Scientist: The surface this binder covers is mostly helical, with strand and loop residues at its edges. It belongs to a PadR N-terminal domain-containing transcription regulator from Cytophagales.

The target sequence is: MKKLKLGAFEELVLLTTGVLQDNAYGVTIKLELEEQLNKSISLGALYSALQRLEEKGWVNSRIGGITEKQGGRRKQYFDITKEGMSILDEVRAMRNSLFDRLPQAKINLIKP

The starting minibinder, 63 residues long, is: SRERARRLLEFFRRIFPDPEEFREVVRRIAREVEENEDPIPDDLKEEAKILYQLFLAEEAAAQ

Co-folded model of the target and the binder:
């Protein structure tokens, strides 16, 4: 099973899609990621990640209605699925388990 | 790979049903690959180049 092959960038895209809820489309996902990472994100990398996430069943795409047109173009929204939420929870639990085993004295030195 | 690029092109046709918007997105991605090397993973760079070649071939066949 390949559920643990969620790449770091794919994980960020999946998280961002979930955080944006019903307002997740190409532009909003890109802008939110760029704000969090404080660097530019290529459109190609974003859509490639979204396509791979959809292929795995972790996001669904839907076309916005006519009232969601801008300049005669419908927005293409992305919604995180139940399976997508589950994989994020599994990855977080695994990371937290390993993180909790780090030497606590070193952790305290690096936190404000 | 060629298979992933084909799937990505099919994905773009589905999420951008307006042909003008579809072409603009594909062309923008091709420009990004040529101009902005650092933030694009290597496998996505290869996919984008193949994607653009598939796009051009389909446009020519439709003529």
């Amino acid at each position: 099973m390949k559920k643990l092959k969620l790449g770091a960038f794919e994980e960020l895209v999946l998280l961002t899609t979930g955080v944006l809820q019903d307002n997740a489309y190409g532009v909003t996902i890109k802008l939110e990621l760029e704000e969090q990472l404080n660097k530019s994100i290529s459109l190609g990398a974003l859509y490639s990640a979204l396509q791979r996430l959809e292929e795995k069943g972790w996001v669904n795409s839907r076309i916005g209605g006519i009232t969601e047109k801008q300049g005669g173009r419908r927005k293409q929204y992305f919604d995180i699925t139940k399976e997508g939420m589950s994989i994020l929870d599994e990855v977080r639990a695994m990371r937290n388990s390993l993180f909790d085993r780090l030497p606590q004295a070193k952790i305290n030195l690096i936190k404000p | 790979s060629r298979e992933r690029a084909r799937r990505l092109l099919e994905f773009f046709r589905r999420i951008f049903p307006d042909p003008e918007e579809f072409r603009e997105v594909v062309r923008r991605i091709a420009r990004e690959v040529e101009e902005n090397e650092d933030p694009i993973p290597d496998d996505l760079k290869e996919e984008a180049k193949i994607l653009y070649q598939l796009f051009l071939a389909e446009e020519a066949a439709a003529q």

How are its variants compared?

Colleague: All structures and binding effects are computed, not measured. Each variant makes one replacement in the incumbent, the best design so far, and is judged against it.

Scientist: Binder Pro39, in helix 2, only grazes target Ser40. Would you classify Pro39→Glu as affinity-enhancing, affinity-reducing or neutral?

Colleague: Affinity-enhancing in the prediction, so it becomes the incumbent. The contacts don't explain why. Glu39 finds no steady partner, binder Leu8 and Leu44 leave target Ser48, and binder Asp43 loses its salt bridge to target Arg52.

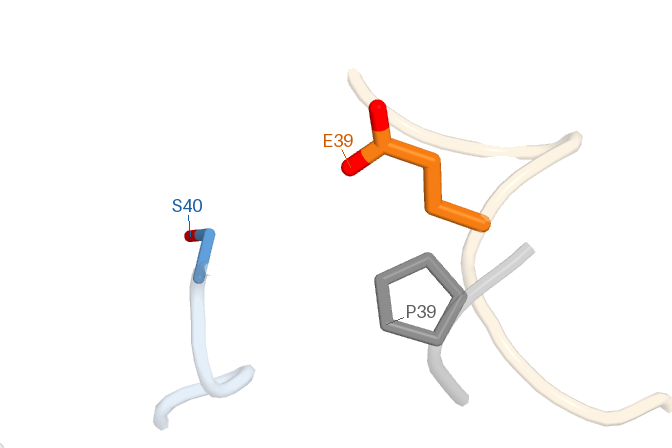
Pro39→Glu beside target Ser40, with the old side chain gray, the new one orange and the target blue. Here and below, any dashes link polar atoms that lie close in one sampled model; a bond that most other predictions lack is treated as absent in the text.

Scientist: Binder Glu32, in helix 2, rests against target Ser42 and Leu43 and hydrogen-bonds to the backbone of Leu43 and Gly44. What is the expected effect of Glu32→Leu?

Colleague: It is expected to diminish binding greatly, and no reliable binding arrangement emerges. Leucine cannot accept hydrogen bonds from backbone amides as a carboxylate can, so an anchor is probably lost.

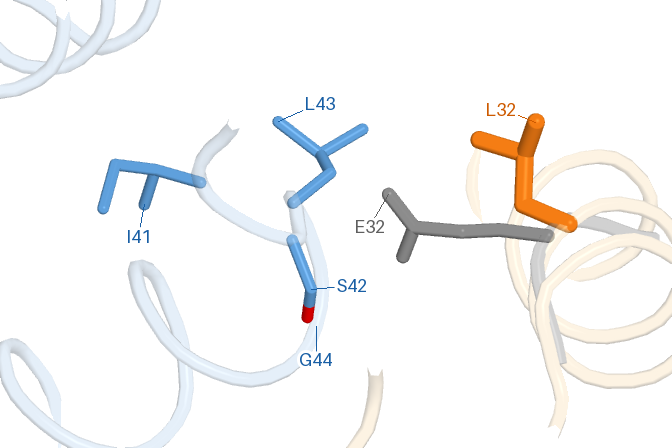
Glu32→Leu laid onto the earlier design's pose, with target Ile41, Ser42, Leu43 and Gly44.

Scientist: Binder Glu21, also in helix 2, lies against Arg73 in a target loop. Is binding enhanced by Glu21→Trp?

Colleague: No, predicted binding is sharply diminished. Tryptophan still meets Arg73, while binder Glu47 loses its hydrogen bond to target Ser48. A bulky neutral ring may suit the positive arginine less well than an acid does.

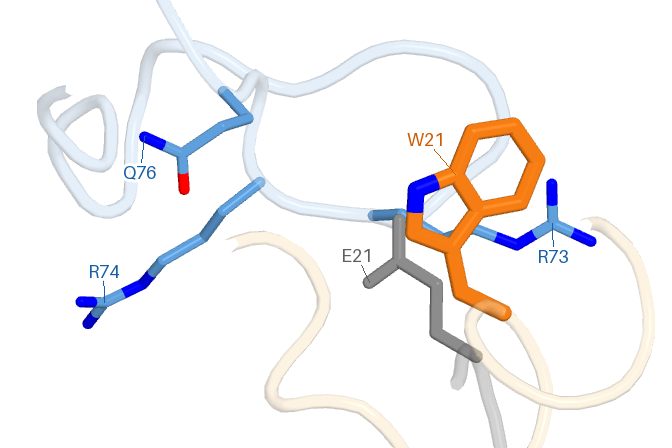
Glu21→Trp with target Arg73, Arg74 and Gln76.

Scientist: Back to binder Glu32 and its bonds to the target backbone. Is it true that Glu32→Asn would leave binding unaffected?

Colleague: No, modelled binding drops. Asn32 just brushes target Ser42, although binder Ile29 gains contact with target Leu43. Asparagine is polar, but shorter and uncharged. Together with the leucine result, this suggests the site needs both reach and a good hydrogen-bond acceptor.

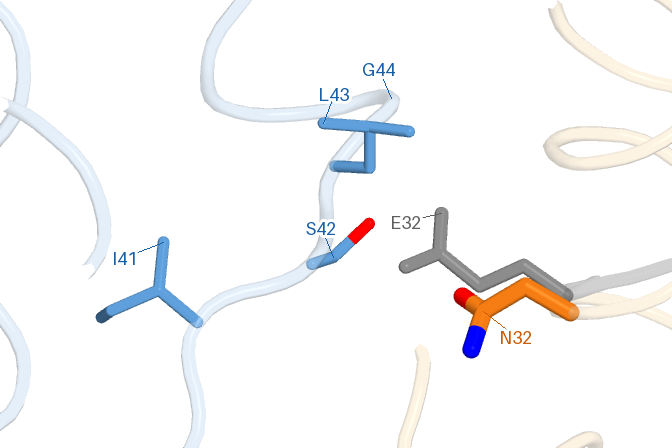
Glu32→Asn with target Ile41, Ser42, Leu43 and Gly44.

Scientist: Binder Phe11, in helix 1, nestles among target Leu50, Gln51, Glu54 and Phe78. How would you classify Phe11→Ile?

Colleague: As strongly affinity-reducing in the prediction, which cannot place the binder with confidence. Isoleucine is hydrophobic too, but its shorter, branched shape probably cannot cover the patch that the flat ring spans.

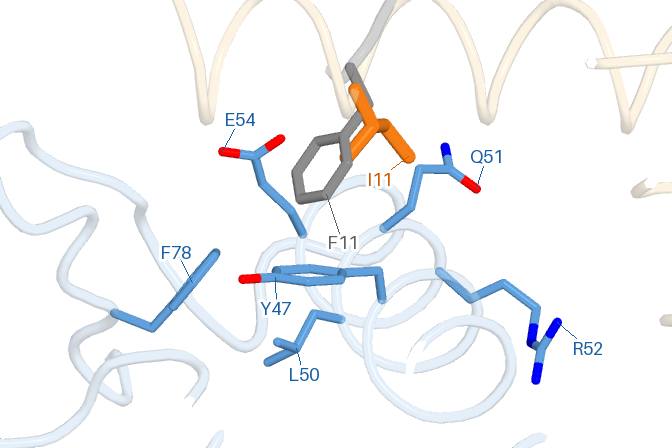
Phe11→Ile laid onto the earlier design's pose, with target Tyr47, Leu50, Gln51, Arg52, Glu54 and Phe78.

Scientist: Binder Phe16, in the loop after helix 1, touches target Tyr47 and Gln76. In short, what should Phe16→Ile do?

Colleague: It is expected to weaken binding severely. The binder's placement becomes uncertain, so there are no new contacts to trust. Losing the contact between its ring and the ring of Tyr47 is a plausible cause.

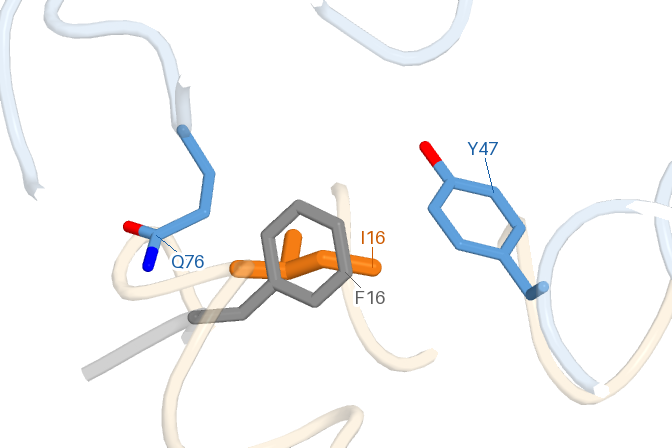
Phe16→Ile with target Tyr47 and Gln76.

Scientist: Returning to binder Phe11, against target Leu50 and Phe78 and beside Glu54, does Phe11→Arg enhance binding?

Colleague: No, computed binding is greatly diminished, with no dependable pose. Arginine could in principle pair with Glu54, but it brings a charge to a partly greasy patch. Both replacements here point to a need for a broad, nonpolar side chain.

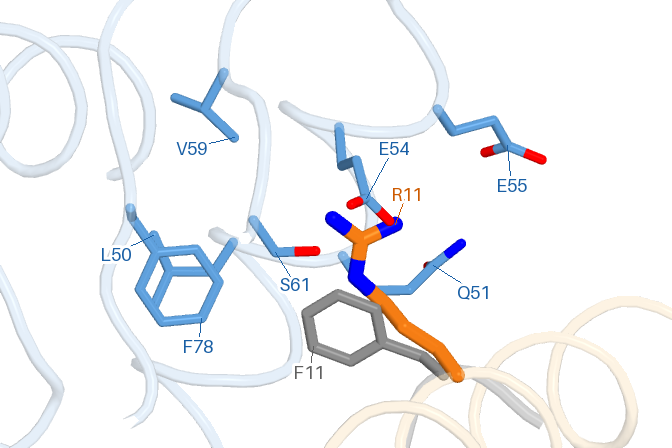
Phe11→Arg laid onto the earlier design's pose, with target residues including Leu50, Gln51, Glu54 and Phe78.

Scientist: Binder Glu47, in helix 3, hydrogen-bonds to target Ser48. Would Glu47→Arg leave binding unaffected?

Colleague: No, predicted binding falls steeply, and the complex has no convincing arrangement. Target Arg52 is nearby and pairs with Glu47 in the starting design, so reversing the charge probably sets two positive groups against each other.

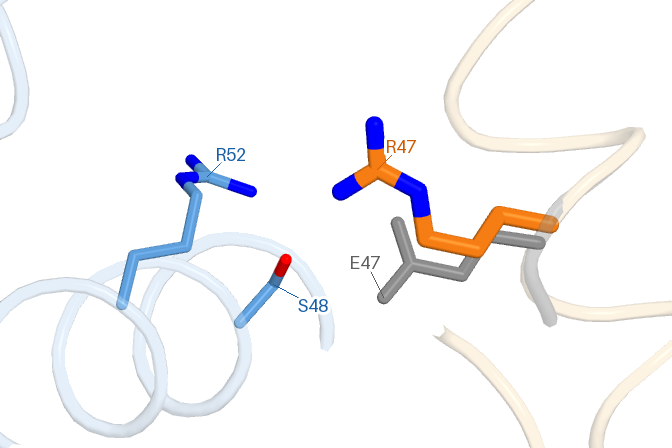
Glu47→Arg laid onto the earlier design's pose, with target Ser48 and Arg52.

Scientist: Consider binder Phe16 again, on target Tyr47 and Gln76. Is Phe16→Met enhancing, reducing or neutral?

Colleague: Strongly affinity-reducing, as modelled. Methionine keeps Gln76 but loses Tyr47, suggesting that a flexible chain cannot stand in for the ring. Binder Leu8, Asp18 and Ile29 gain contacts with target Tyr47, Arg73 and Leu43 respectively, yet these do not compensate.

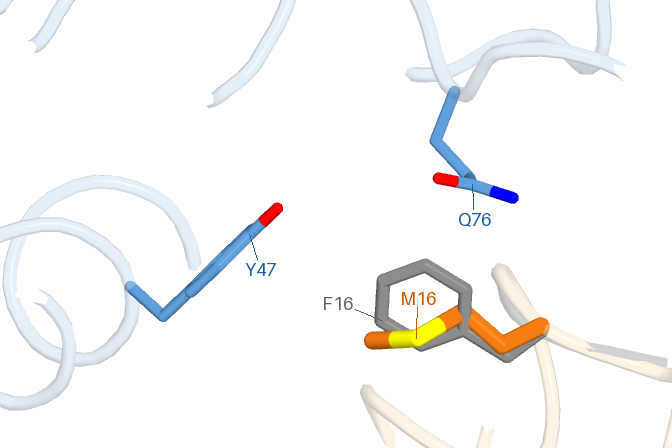
Phe16→Met with target Tyr47 and Gln76.

Scientist: Binder Arg4, in helix 1, hydrogen-bonds to target Gln51 and forms a salt bridge with Glu55, but also lies against the target's like-charged Arg52. What effect is expected from Arg4→Leu?

Colleague: Much weaker predicted binding. Leu4 makes no lasting contact, binder Arg7 stops packing against target Glu55, and binder Glu47 loses its bond to target Ser48. The lost polar interactions seem to outweigh any relief from repulsion.

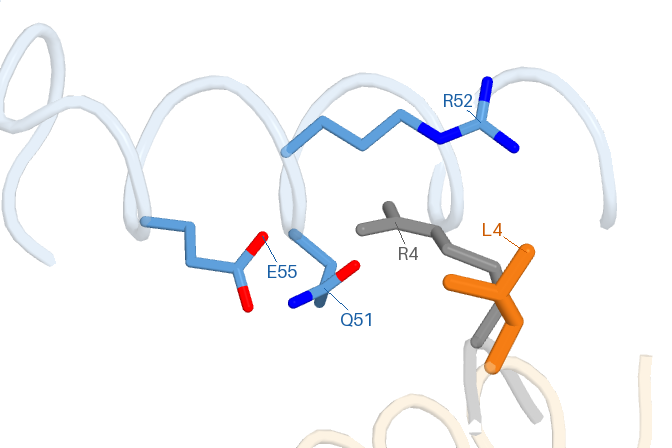
Arg4→Leu with target Gln51, Arg52 and Glu55.

Scientist: Binder Ala48, in helix 3, has no consistent contact with the target. Is binding enhanced by Ala48→Leu?

Colleague: Yes, predicted binding is enhanced, and Leu48 joins Glu39 in the incumbent. It reaches target Gly44, where the absence of a side chain probably leaves room for a larger nonpolar group. Elsewhere, binder Asp18 gains a salt bridge to target Arg73, while binder Arg7 loses its packing against target Glu55 and binder Glu47 its bond to target Ser48.

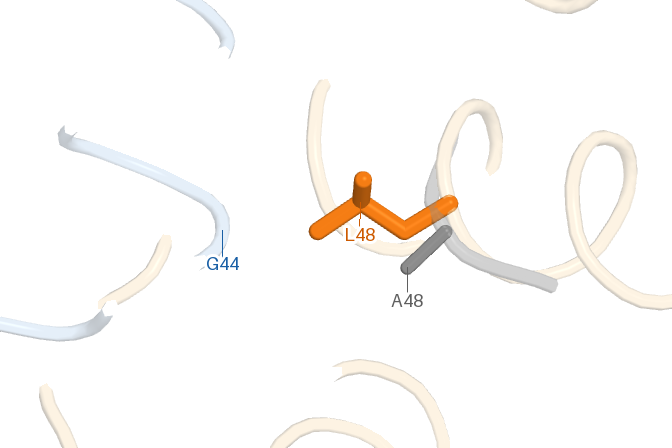
Ala48→Leu with target Gly44.

Scientist: In this incumbent, binder Phe16 still touches target Tyr47 and Gln76. Is it true that Phe16→Leu would make no difference?

Colleague: No, computed binding drops, and leucine holds neither partner steadily. Isoleucine, methionine and leucine all fall short, so hydrophobicity alone appears insufficient. The ring's shape and reach probably matter.

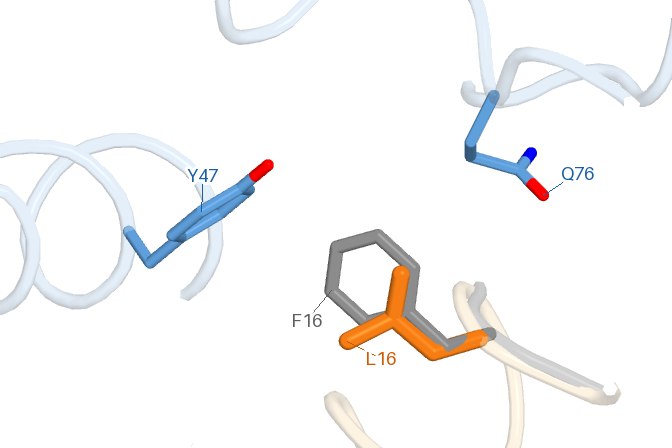
Phe16→Leu with target Tyr47 and Gln76.

Scientist: Binder Arg7, in helix 1, forms a salt bridge with target Glu55. How would you classify Arg7→His?

Colleague: Neutral in the prediction, so the incumbent keeps arginine. Histidine only skims target Gln51 and Glu55. The bridge apparently adds little, perhaps because water competes well for both charges.

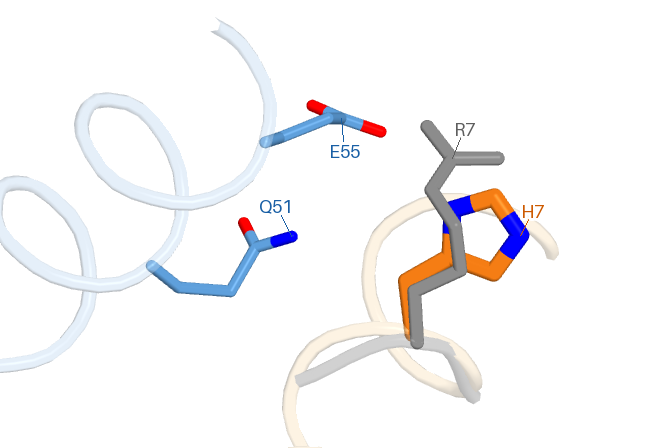
Arg7→His with target Gln51 and Glu55.

Scientist: Binder Phe12, in helix 1, leans on target Tyr47. Briefly, what is the expected effect of Phe12→Leu?

Colleague: It is expected to enhance binding, and it is carried forward. Leu12 keeps the Tyr47 contact, and binder Leu8 now reaches that tyrosine too. The smaller side chain may let helix 1 settle around the ring more snugly. The same replacement thus has opposite effects at binder positions 12 and 16, although both face Tyr47.

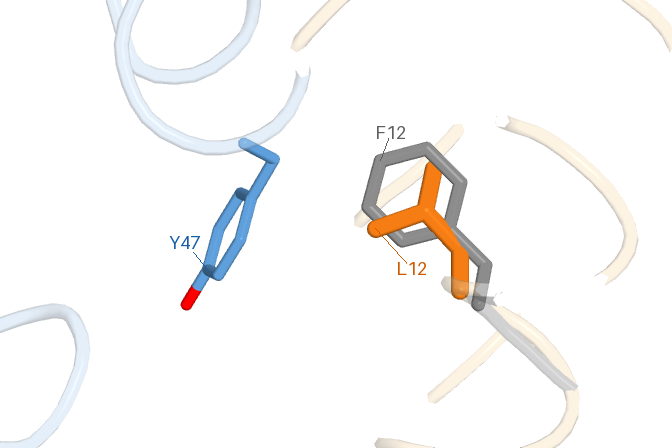
Phe12→Leu with target Tyr47.

Scientist: Binder Glu24, in helix 2, makes a salt bridge with target Arg73. Does Glu24→Ala enhance binding?

Colleague: No, modelled binding is essentially unaltered, and Glu24 stays. Alanine has no stable target contact, but binder Asp18 and Glu21 also lie near Arg73 and may make this acid dispensable.

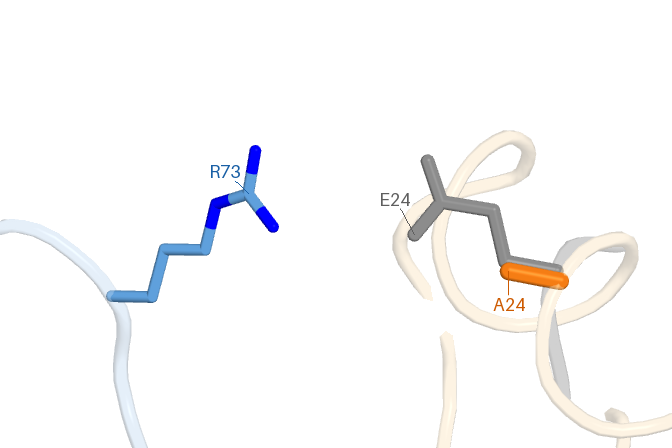
Glu24→Ala with target Arg73.

Scientist: Binder Glu20, in the same helix, has only a glancing contact with target Arg73. Would Glu20→Thr leave binding unaffected?

Colleague: Yes, essentially unaffected in the prediction, so the incumbent stands. Threonine touches Arg73 just as lightly, which suggests that this position is too peripheral for the lost charge to matter.

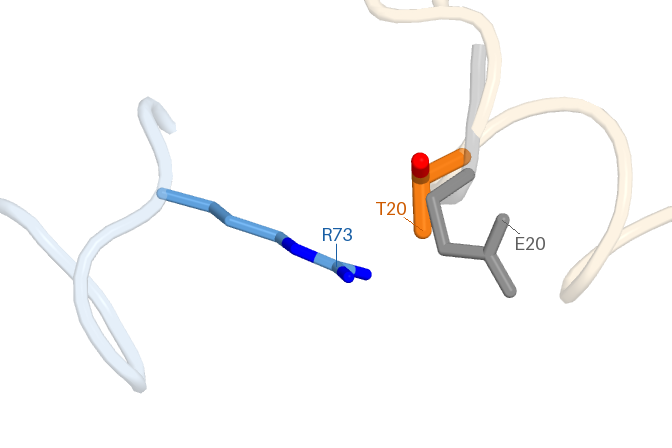
Glu20→Thr with target Arg73.

Scientist: Binder Arg28, in helix 2, rests on target Leu43 and sits near the target's positive Lys30. Which class does Arg28→Gln fall into?

Colleague: Neutral for predicted affinity, so it is not adopted. Glutamine keeps the Leu43 contact and removes the like-charge pairing, while binder Arg4 gains a hydrogen bond to target Gln51 and a salt bridge to Glu55. Those changes look favorable, so the contacts don't account for the tie.

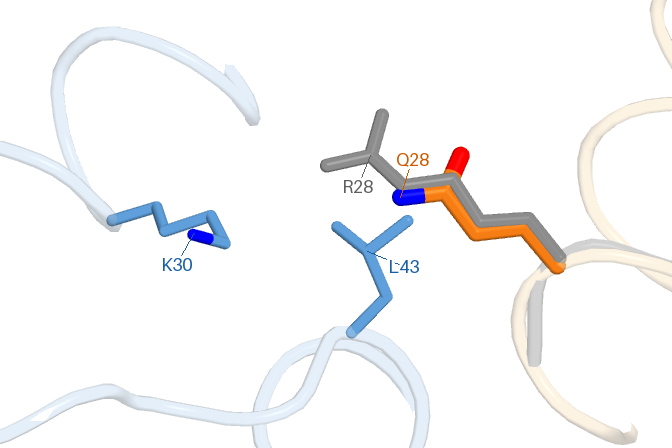
Arg28→Gln with target Lys30 and Leu43.

Scientist: In the present incumbent, binder Glu47 hydrogen-bonds to target Ser48 and forms a salt bridge with Arg52. What should Glu47→Asp do to binding?

Colleague: It is expected to have essentially no effect, and Glu47 remains. The shorter aspartate makes only faint contact with Arg52. Set beside the arginine variant, this suggests that avoiding a bulky positive group here matters more than keeping those particular bonds.

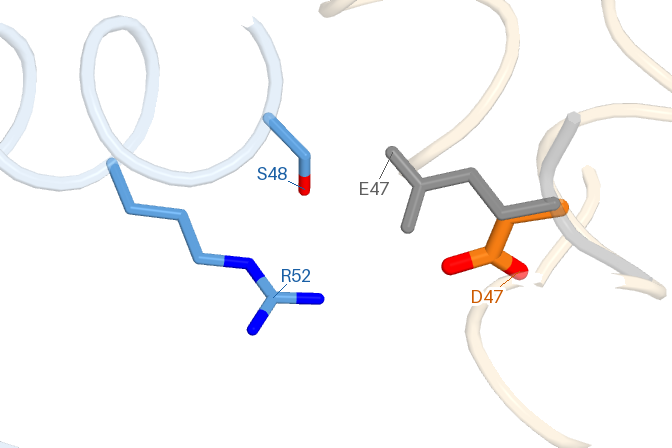
Glu47→Asp with target Ser48 and Arg52.

Scientist: Which design comes out best overall?

Colleague: The one carrying Phe12→Leu/Pro39→Glu/Ala48→Leu. Its predicted binding is far better than that of the starting design, and its interface is modelled with confidence.

Its sequence is: SRERARRLLEFLRRIFPDPEEFREVVRRIAREVEENEDEIPDDLKEELKILYQLFLAEEAAAQ

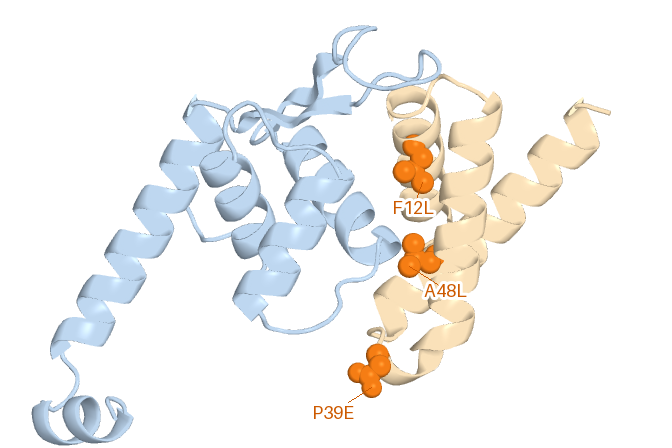
The whole final complex, with the target pale blue, the binder pale orange and the side chains that differ from the start as orange spheres.

Scientist: What does this target want from a binder, then?

Colleague: The predictions favor two aromatic anchors: binder Phe11 on the patch around target Leu50 and Phe78, and binder Phe16 against target Tyr47. They also favor a long hydrogen-bond acceptor, binder Glu32, at the target backbone around Leu43. Leucine is preferred at binder position 12, beside target Tyr47, and at position 48, over target Gly44. Glutamate outranks proline at binder position 39, for reasons the contacts leave open.

Around that core, the predictions favor keeping binder Arg4 near target Gln51 and Glu55, binder Glu21 by target Arg73, and an acid at binder position 47 near target Arg52. Binder positions 7, 20, 24 and 28 each tolerate the one replacement tried. What the predictions disfavor is trading either anchor ring for a non-aromatic chain, shortening Glu32 to a neutral amide, putting leucine at position 4 or 32, placing tryptophan at 21, or reversing the charge at 47.